# Fitting a nanobody to a glyoxalase-like domain

The site on this glyoxalase-like domain-containing protein from Actinomycetes mixes aliphatic, polar and charged side chains along a helix and its neighbouring loop. A binder must cover the nonpolar patches while compensating any polar groups it separates from water.

Target sequence: MTSRWVGVTIDCVDVKRVATFWSALLDRPQGPSEPGWVYLGHPGELLPRLVFQPVTEPKQGKVRLHLDIAVDNIDQGVTQVIALGGRHTGERHDYDQGAVVVMADPEGHEFCWSSTTDSPDTPRSWHYRALLKGWLG

Starting nanobody: EVQLVESGGGLVQPGGSLTLSCAASGSTFTINAMAWYRQAPGKKRELVAGINIDGETNYMDSVKGRFTISRDNAKNSVYLQMNSLRAEDTAVYYCAAIRIAEGRATFYWGQGTLVTVSS

Folding the sequences together gives this model.
């Protein structure tokens, strides 16, 4: 028996609004889905799908699992998030090799927005080490 | 072609106030958000405040409670009321307008207006 990670499900009161945000933010088109649901990505892709599941109750409290998104320009990325209906939570951490900011989608689901000065010697492991230090405070 | 024109910069003493204005002209499309950025000498340009078409706002922590962003959607204009100014607020302030079309963001930038806070 084997296991595979195939997706991340995000509970939404307004599925269309939240899915539109993530589709635009990640430049990732919608795939096949169920009525009332939205899926970003297609079955068999290497990247896990993002699945937007309708619920009736709004989010309460901080997420206990979050997405980590790398970007080329943090401040322009923040402005794009605002334009799409999200927000900056106000939490930012600067490091010698880049920065991490905590963002929220239109329903308040927190995620990490990070950049690096990118060099062959500071790859994705910097992002993981930064996040492990609890920058989602 | 969208053109952004900032105004309202100048020299002010610490504790003083300024209002920055920015008007977008030549736009034939909806501007989804407008924002103010600033760049101090020797530093990277950073986001100060943003406002989307629904009036939802975001501020950097150091300006919360002192700065207020607002927009007039009919005029495609954005304003930044800056109160309780400090020396560290000295920078060139840039207006930005953001269009979202087909899931893509396009940024339009003004030329900047200088704000100097000097004791």
């Amino acid at each position: 028996m084997t296991s595979r990670w195939v997706g991340v499900t995000i509970d939404c009161v307004d599925v269309k609004r939240v899915a539109t945000f993530w589709s635009a933010l990640l430049d990732r088109p919608q795939g096949p889905s169920e009525p009332g649901w939205v899926y970003l990505g297609h079955p068999g892709e290497l990247l896990p799908r993002l699945v937007f599941q309708p619920v009736t109750e709004p989010k309460q409290g901080k997420v206990r699992l979050h997405l980590d998104i790398a970007v080329d320009n943090i401040d322009q990325g923040v402005t794009q998030v605002i334009a799409l209906g999200g927000r900056h939570t106000g939490e930012r951490h600067d490091y010698d090799q880049g920065a991490v900011v905590v963002m929220a989608d239109p329903e308040g689901h927190e995620f990490c927005w990070s950049s690096t000065t990118d060099s062959p010697d500071t790859p994705r492991s910097w992002h993981y080490r930064a996040l492990l230090k609890g920058w989602l405070g | 072609e969208v053109q952004l024109v900032e105004s309202g910069g100048g020299l002010v003493q610490p504790g003083g106030s300024l209002t920055l204005s920015c008007a977008a002209s030549g736009s034939t499309f909806t501007i989804n958000a407008m924002a103010w950025y600033r760049q101090a000498p020797g530093k990277k340009r950073e986001l100060v405040a943003g406002i989307n078409i629904d009036g939802e706002t975001n501020y950097m922590d150091s300006v919360k409670g002192r700065f207020t962003i607002s927009r007039d959607n009919a005029k495609n204009s954005v304003y930044l009321q800056m109160n309780s100014l400090r020396a560290e607020d000295t920078a060139v302030y840039y207006c930005a307008a953001i269009r979202i079309a087909e899931g893509r963001a396009t940024f339009y930038w003004g030329q900047g207006t200088l704000v100097t806070v000097s004791s």

Each effect rests on a computed assessment of a predicted interface, so neither structures nor outcomes are measured. Numbering is sequential along each chain. Every candidate is compared with the current lead, initially the starting nanobody.

## Glutamate in place of Asn52

If the binder takes on glutamate in place of Asn52, its engagement will likely be severely impaired. This CDR2 asparagine rests against target Ile82, whereas the candidate has no reliable placement. A charge may be costly beside that hydrocarbon.

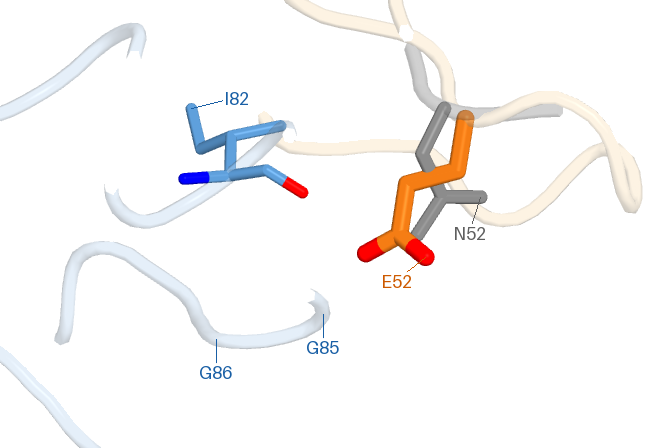
Glutamate (orange) in place of Asn52 (gray), with target Ile82, Gly85 and Gly86 (blue). Each close-up shows one of several predicted models, with close polar atoms joined by dashes; the discussion ignores those that don't recur across predictions.

## Tryptophan in place of Ala33

Think of tryptophan in place of Ala33 as a large predicted downgrade to binding. The CDR1 alanine meets target Ala83, probably leaving little room for an indole. The candidate's pose is uncertain.

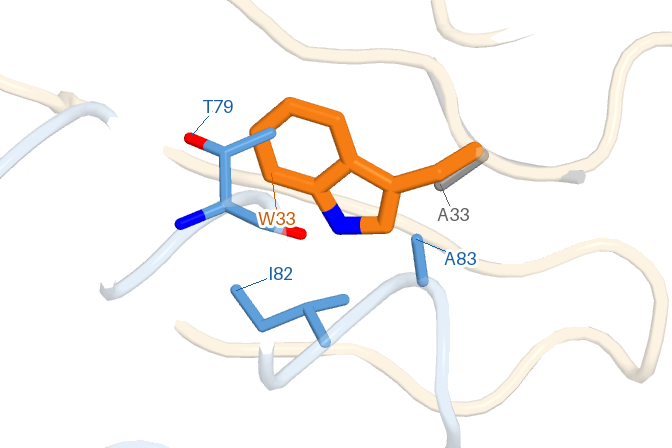
Tryptophan in place of Ala33, overlaid on the earlier pose, with target Thr79, Ile82 and Ala83.

## Phenylalanine in place of Ala33

Phenylalanine in place of Ala33 makes predicted binding much weaker. No dependable arrangement replaces the contact with target Ala83, suggesting that even one ring is too bulky.

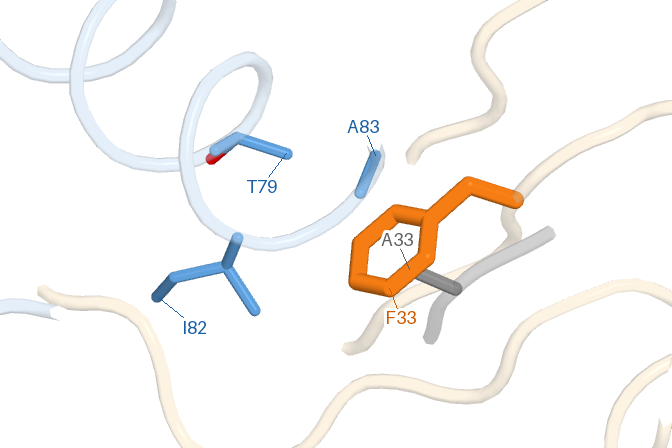
Phenylalanine in place of Ala33, with target Thr79, Ile82 and Ala83.

## Glycine in place of Asn58

With glycine in place of Asn58, engagement will likely fall sharply. The CDR2 asparagine touches target Ile82, Arg87 and His88 and hydrogen-bonds to the His88 backbone. Glycine leaves the docking unresolved, perhaps through lost contact or added flexibility.

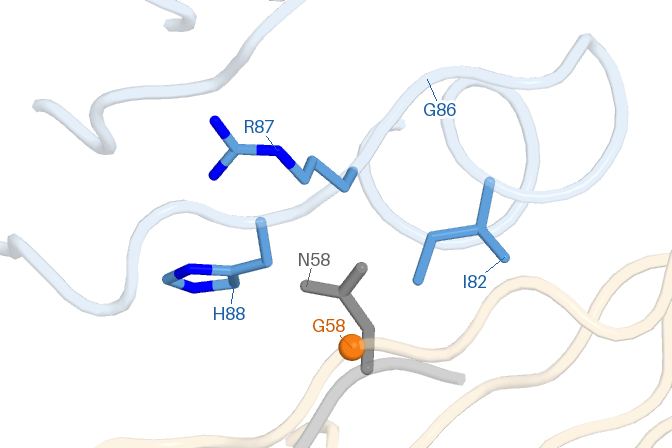
Glycine in place of Asn58, with target Ile82, Arg87 and His88.

## Threonine in place of Phe107

Threonine in place of Phe107 is a predicted downgrade. The CDR3 ring lies against target Gln76 and Thr79, which a short, branched side chain may struggle to reach. The candidate's own contacts are uncertain.

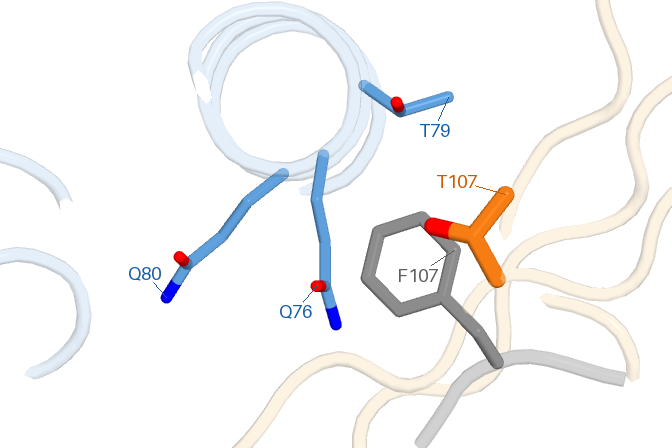
Threonine in place of Phe107, with target Gln76, Thr79 and Gln80.

## Methionine in place of Gly103

Methionine in place of Gly103 makes modelled binding weaker. This CDR3 glycine only grazes target Ala24, and the candidate cannot be placed reliably, so contacts do not explain the loss.

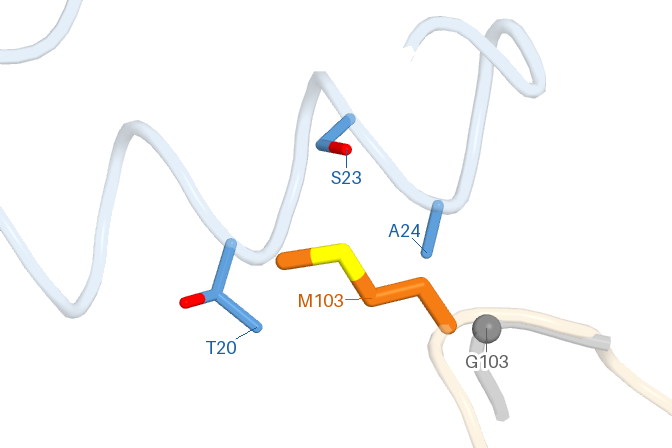
Methionine in place of Gly103, with target Thr20, Ser23 and Ala24.

## Serine in place of Asn58

If the binder takes on serine in place of Asn58, engagement will likely be enhanced. Serine keeps the contact with target Ile82 but gives up Arg87 and His88, including the hydrogen bond. These losses do not explain the gain, though a smaller polar group may fit more easily. This candidate becomes the current lead.

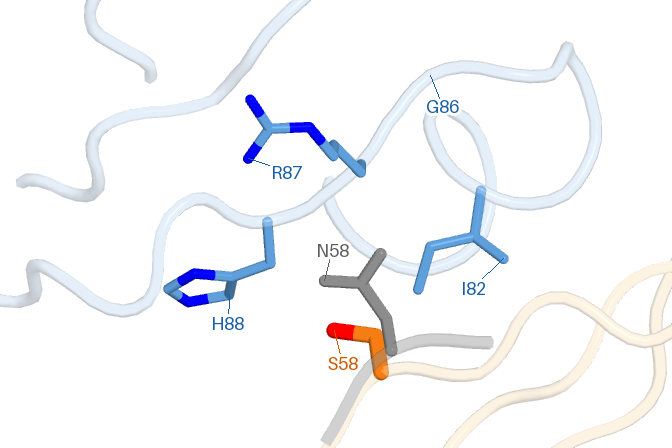
Serine in place of Asn58, with target Ile82, Arg87 and His88.

## Glycine in place of Glu102

Think of glycine in place of Glu102 as roughly neutral for predicted binding. Neither residue makes lasting contact with the target from this CDR3 position. The current lead keeps glutamate.

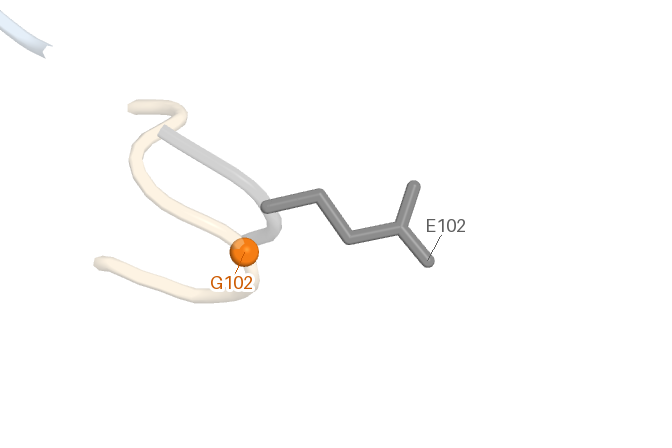
Glycine in place of Glu102, with no target residue close enough to draw.

## Tyrosine in place of Asn32

Tyrosine in place of Asn32 makes expected binding far weaker. The CDR1 asparagine sits against target Ala83, while tyrosine yields no trustworthy pose. Its ring may crowd the helix.

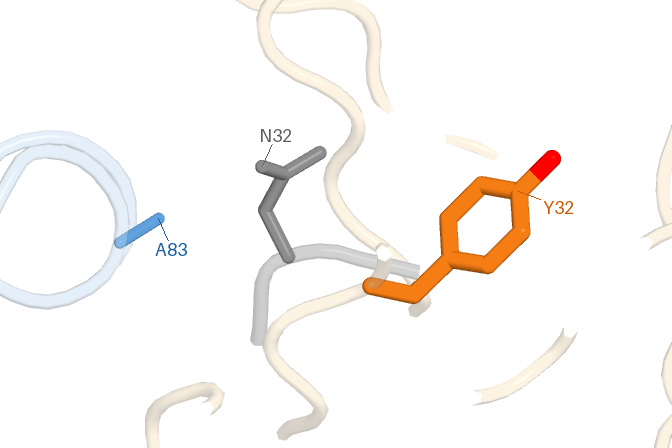
Tyrosine in place of Asn32, with target Ala83.

## Methionine in place of Asn32

With methionine in place of Asn32, engagement will likely be greatly impaired. The fit against target Ala83 again gives way to an uncertain pose. Since a flexible chain also fares badly, this position may need something short and polar.

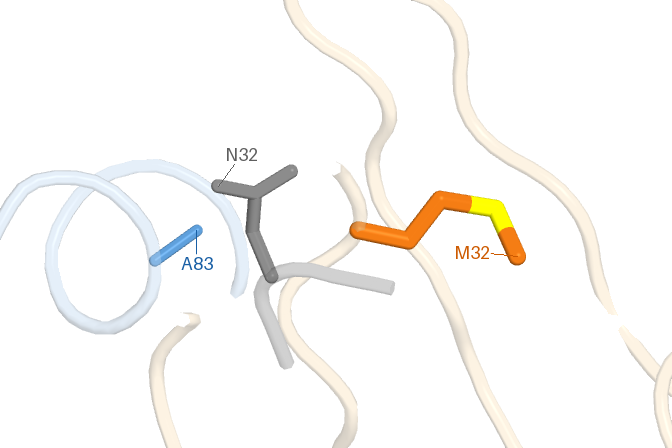
Methionine in place of Asn32, with target Ala83.

## Histidine in place of Phe107

Think of histidine in place of Phe107 as a predicted upgrade. Histidine stays against target Gln76 but leaves Thr79, and the nanobody shifts. Its framework Lys44 gains hydrogen bonds to the backbones of target Tyr95 and Gly98, and its Arg45 forms a salt bridge with target Asp75. In exchange, binder Leu47 loses its contact and backbone hydrogen bond with Asp75, and binder Asn52 loses a hydrogen bond to the target's Ile82 backbone.

Given the threonine result, a polar ring may suit this polar stretch of helix, although the gain could also arise from the shift. Histidine joins Ser58 in the current lead.

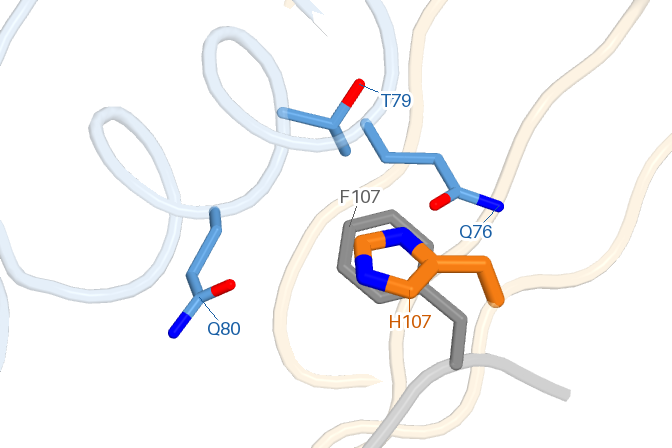
Histidine in place of Phe107, with target Gln76, Thr79 and Gln80.

## Glutamine in place of Ala35

Glutamine in place of Ala35 makes computed binding much weaker. This CDR1 alanine just brushes target Thr79, and glutamine leaves the complex poorly defined. Light contact need not mean there is room for a longer side chain.

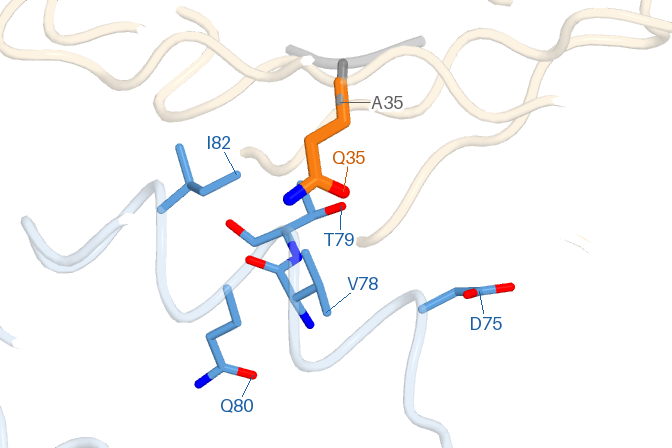
Glutamine in place of Ala35, overlaid on the earlier pose, with target Val78, Thr79 and Ile82.

## Glycine in place of Ser58

If the binder takes on glycine in place of Ser58, engagement will likely suffer badly. In the current lead, serine touches target Ile82 and His88 and hydrogen-bonds to the His88 backbone. Glycine again gives no settled pose, suggesting that a side chain is needed.

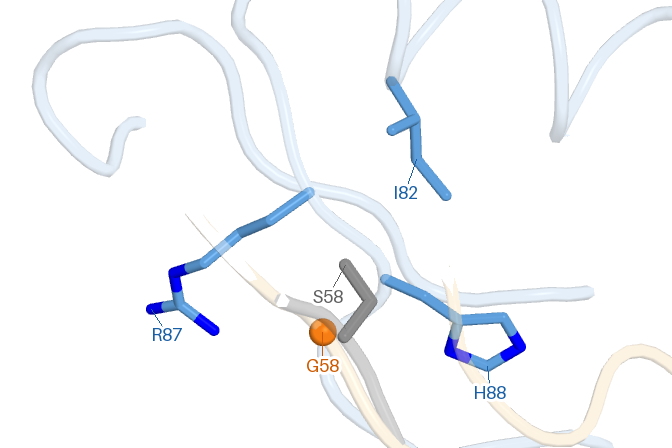
Glycine in place of Ser58, with target Ile82, Arg87 and His88.

## Leucine in place of Gly50

Leucine in place of Gly50 is a major predicted downgrade. The CDR2 glycine scarcely reaches target Ile82. Leucine contacts both Ile82 and Ala83, but in a different pose, so its bulk probably displaces the binder from a better fit.

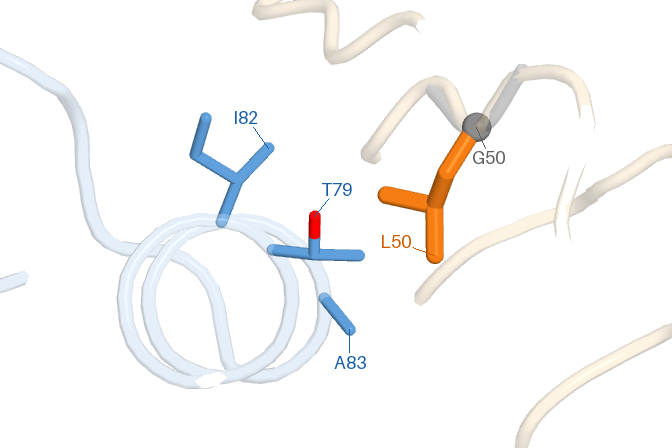
Leucine in place of Gly50, with the earlier binder overlaid on the new pose beside target Thr79, Ile82 and Ala83.

## Tryptophan in place of Ser58

Tryptophan in place of Ser58 makes predicted binding far weaker. No clear arrangement replaces serine's contacts with target Ile82 and His88. The space beside them appears too tight for an indole.

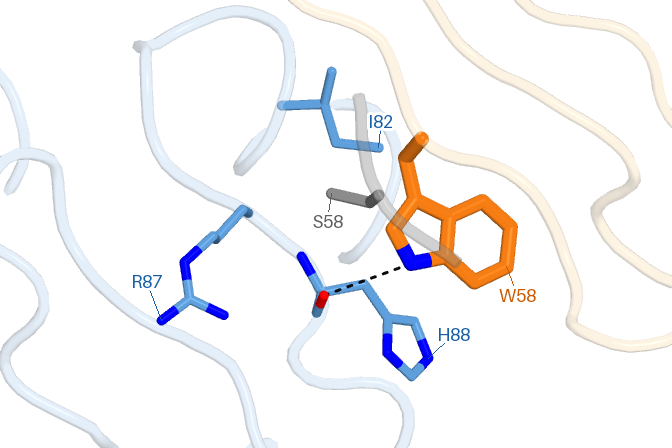
Tryptophan in place of Ser58, with target Ile82, Arg87 and His88.

## Alanine in place of Ile98

With alanine in place of Ile98, engagement will likely be enhanced. The CDR3 isoleucine spans target Thr79, Gln80 and Ala83, while alanine touches only Thr79. However, binder Asn32 and Ile100 now reach target Ala83, and binder Ala105 meets target Gln80. Trimming one side chain seems to let others settle onto the helix. The edit enters the current lead.

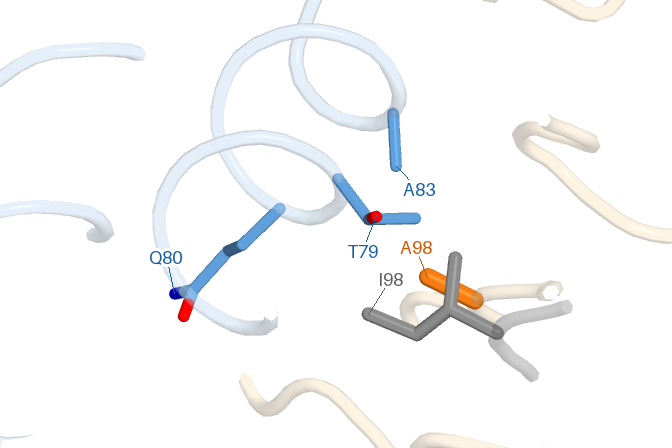
Alanine in place of Ile98, with target Thr79, Gln80 and Ala83.

## Asparagine in place of Ser58

Think of asparagine in place of Ser58 as about neutral for predicted binding. Both touch target His88 and hydrogen-bond to its backbone, and asparagine also reaches Arg87. Binder Lys44 trades its bond to target Gly98 for a salt bridge with Asp94, but approaches the target's like-charged Arg92. Binder Met60 gains contact with target His88, while binder Glu46 leaves Arg92 and binder Asp61 loses its backbone hydrogen bond with target Gly90.

These changes plausibly cancel, and serine's earlier advantage seems to depend on its surroundings. The current lead keeps serine.

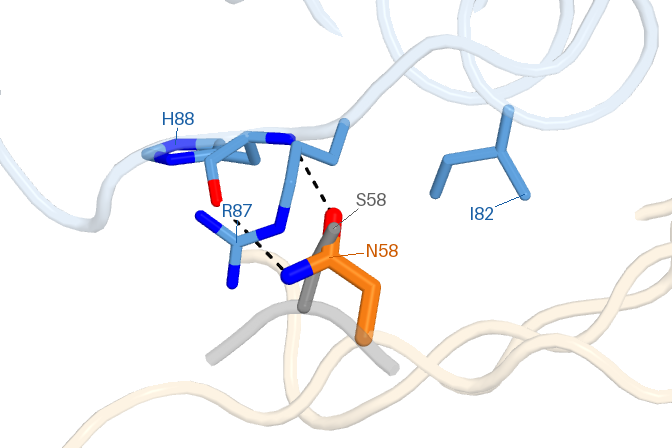
Asparagine in place of Ser58, with target Ile82, Arg87 and His88.

## Ser58, Ala98 and His107 together

The best design carries these three edits and is predicted to bind far better than the start, with a confidently modelled interface.

Final nanobody: EVQLVESGGGLVQPGGSLTLSCAASGSTFTINAMAWYRQAPGKKRELVAGINIDGETSYMDSVKGRFTISRDNAKNSVYLQMNSLRAEDTAVYYCAAARIAEGRATHYWGQGTLVTVSS

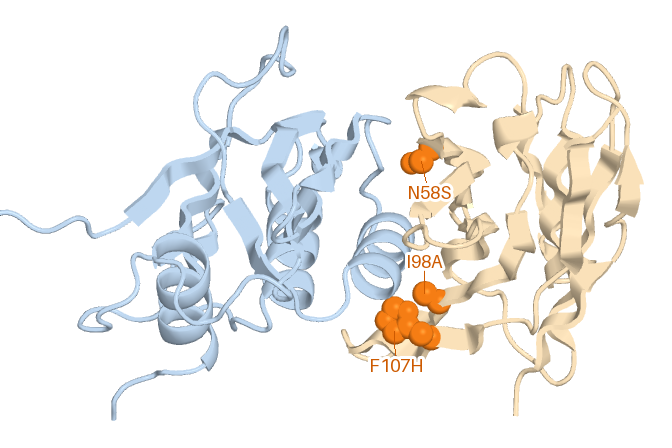
The final complex, with the target pale blue, the binder pale orange and the edited Ser58, Ala98 and His107 side chains as orange spheres.

## What this target wants

The predictions favor a binder that lies close along the target helix. Binder Asn32, Ala33, Leu47, Asn52 and Ile100 cover the target's nonpolar Val78, Ile82, Ala83 and Leu84. The framework supplies polar partners: Tyr37 hydrogen-bonds to target Thr79, Arg45 pairs with target Asp75, and the binder's Lys44, Asp61 and Lys64 hydrogen-bond to target backbone beyond the helix.

On the binder, they favor small residues at 33, 35, 50 and 98, asparagine at 32 and 52, serine or asparagine at 58 beside target His88, and histidine's polar ring at 107 against target Gln76 and Gln80. They disfavor extra bulk facing the helix, a negative charge at 52, methionine at 103, threonine at 107, and either glycine or tryptophan at 58.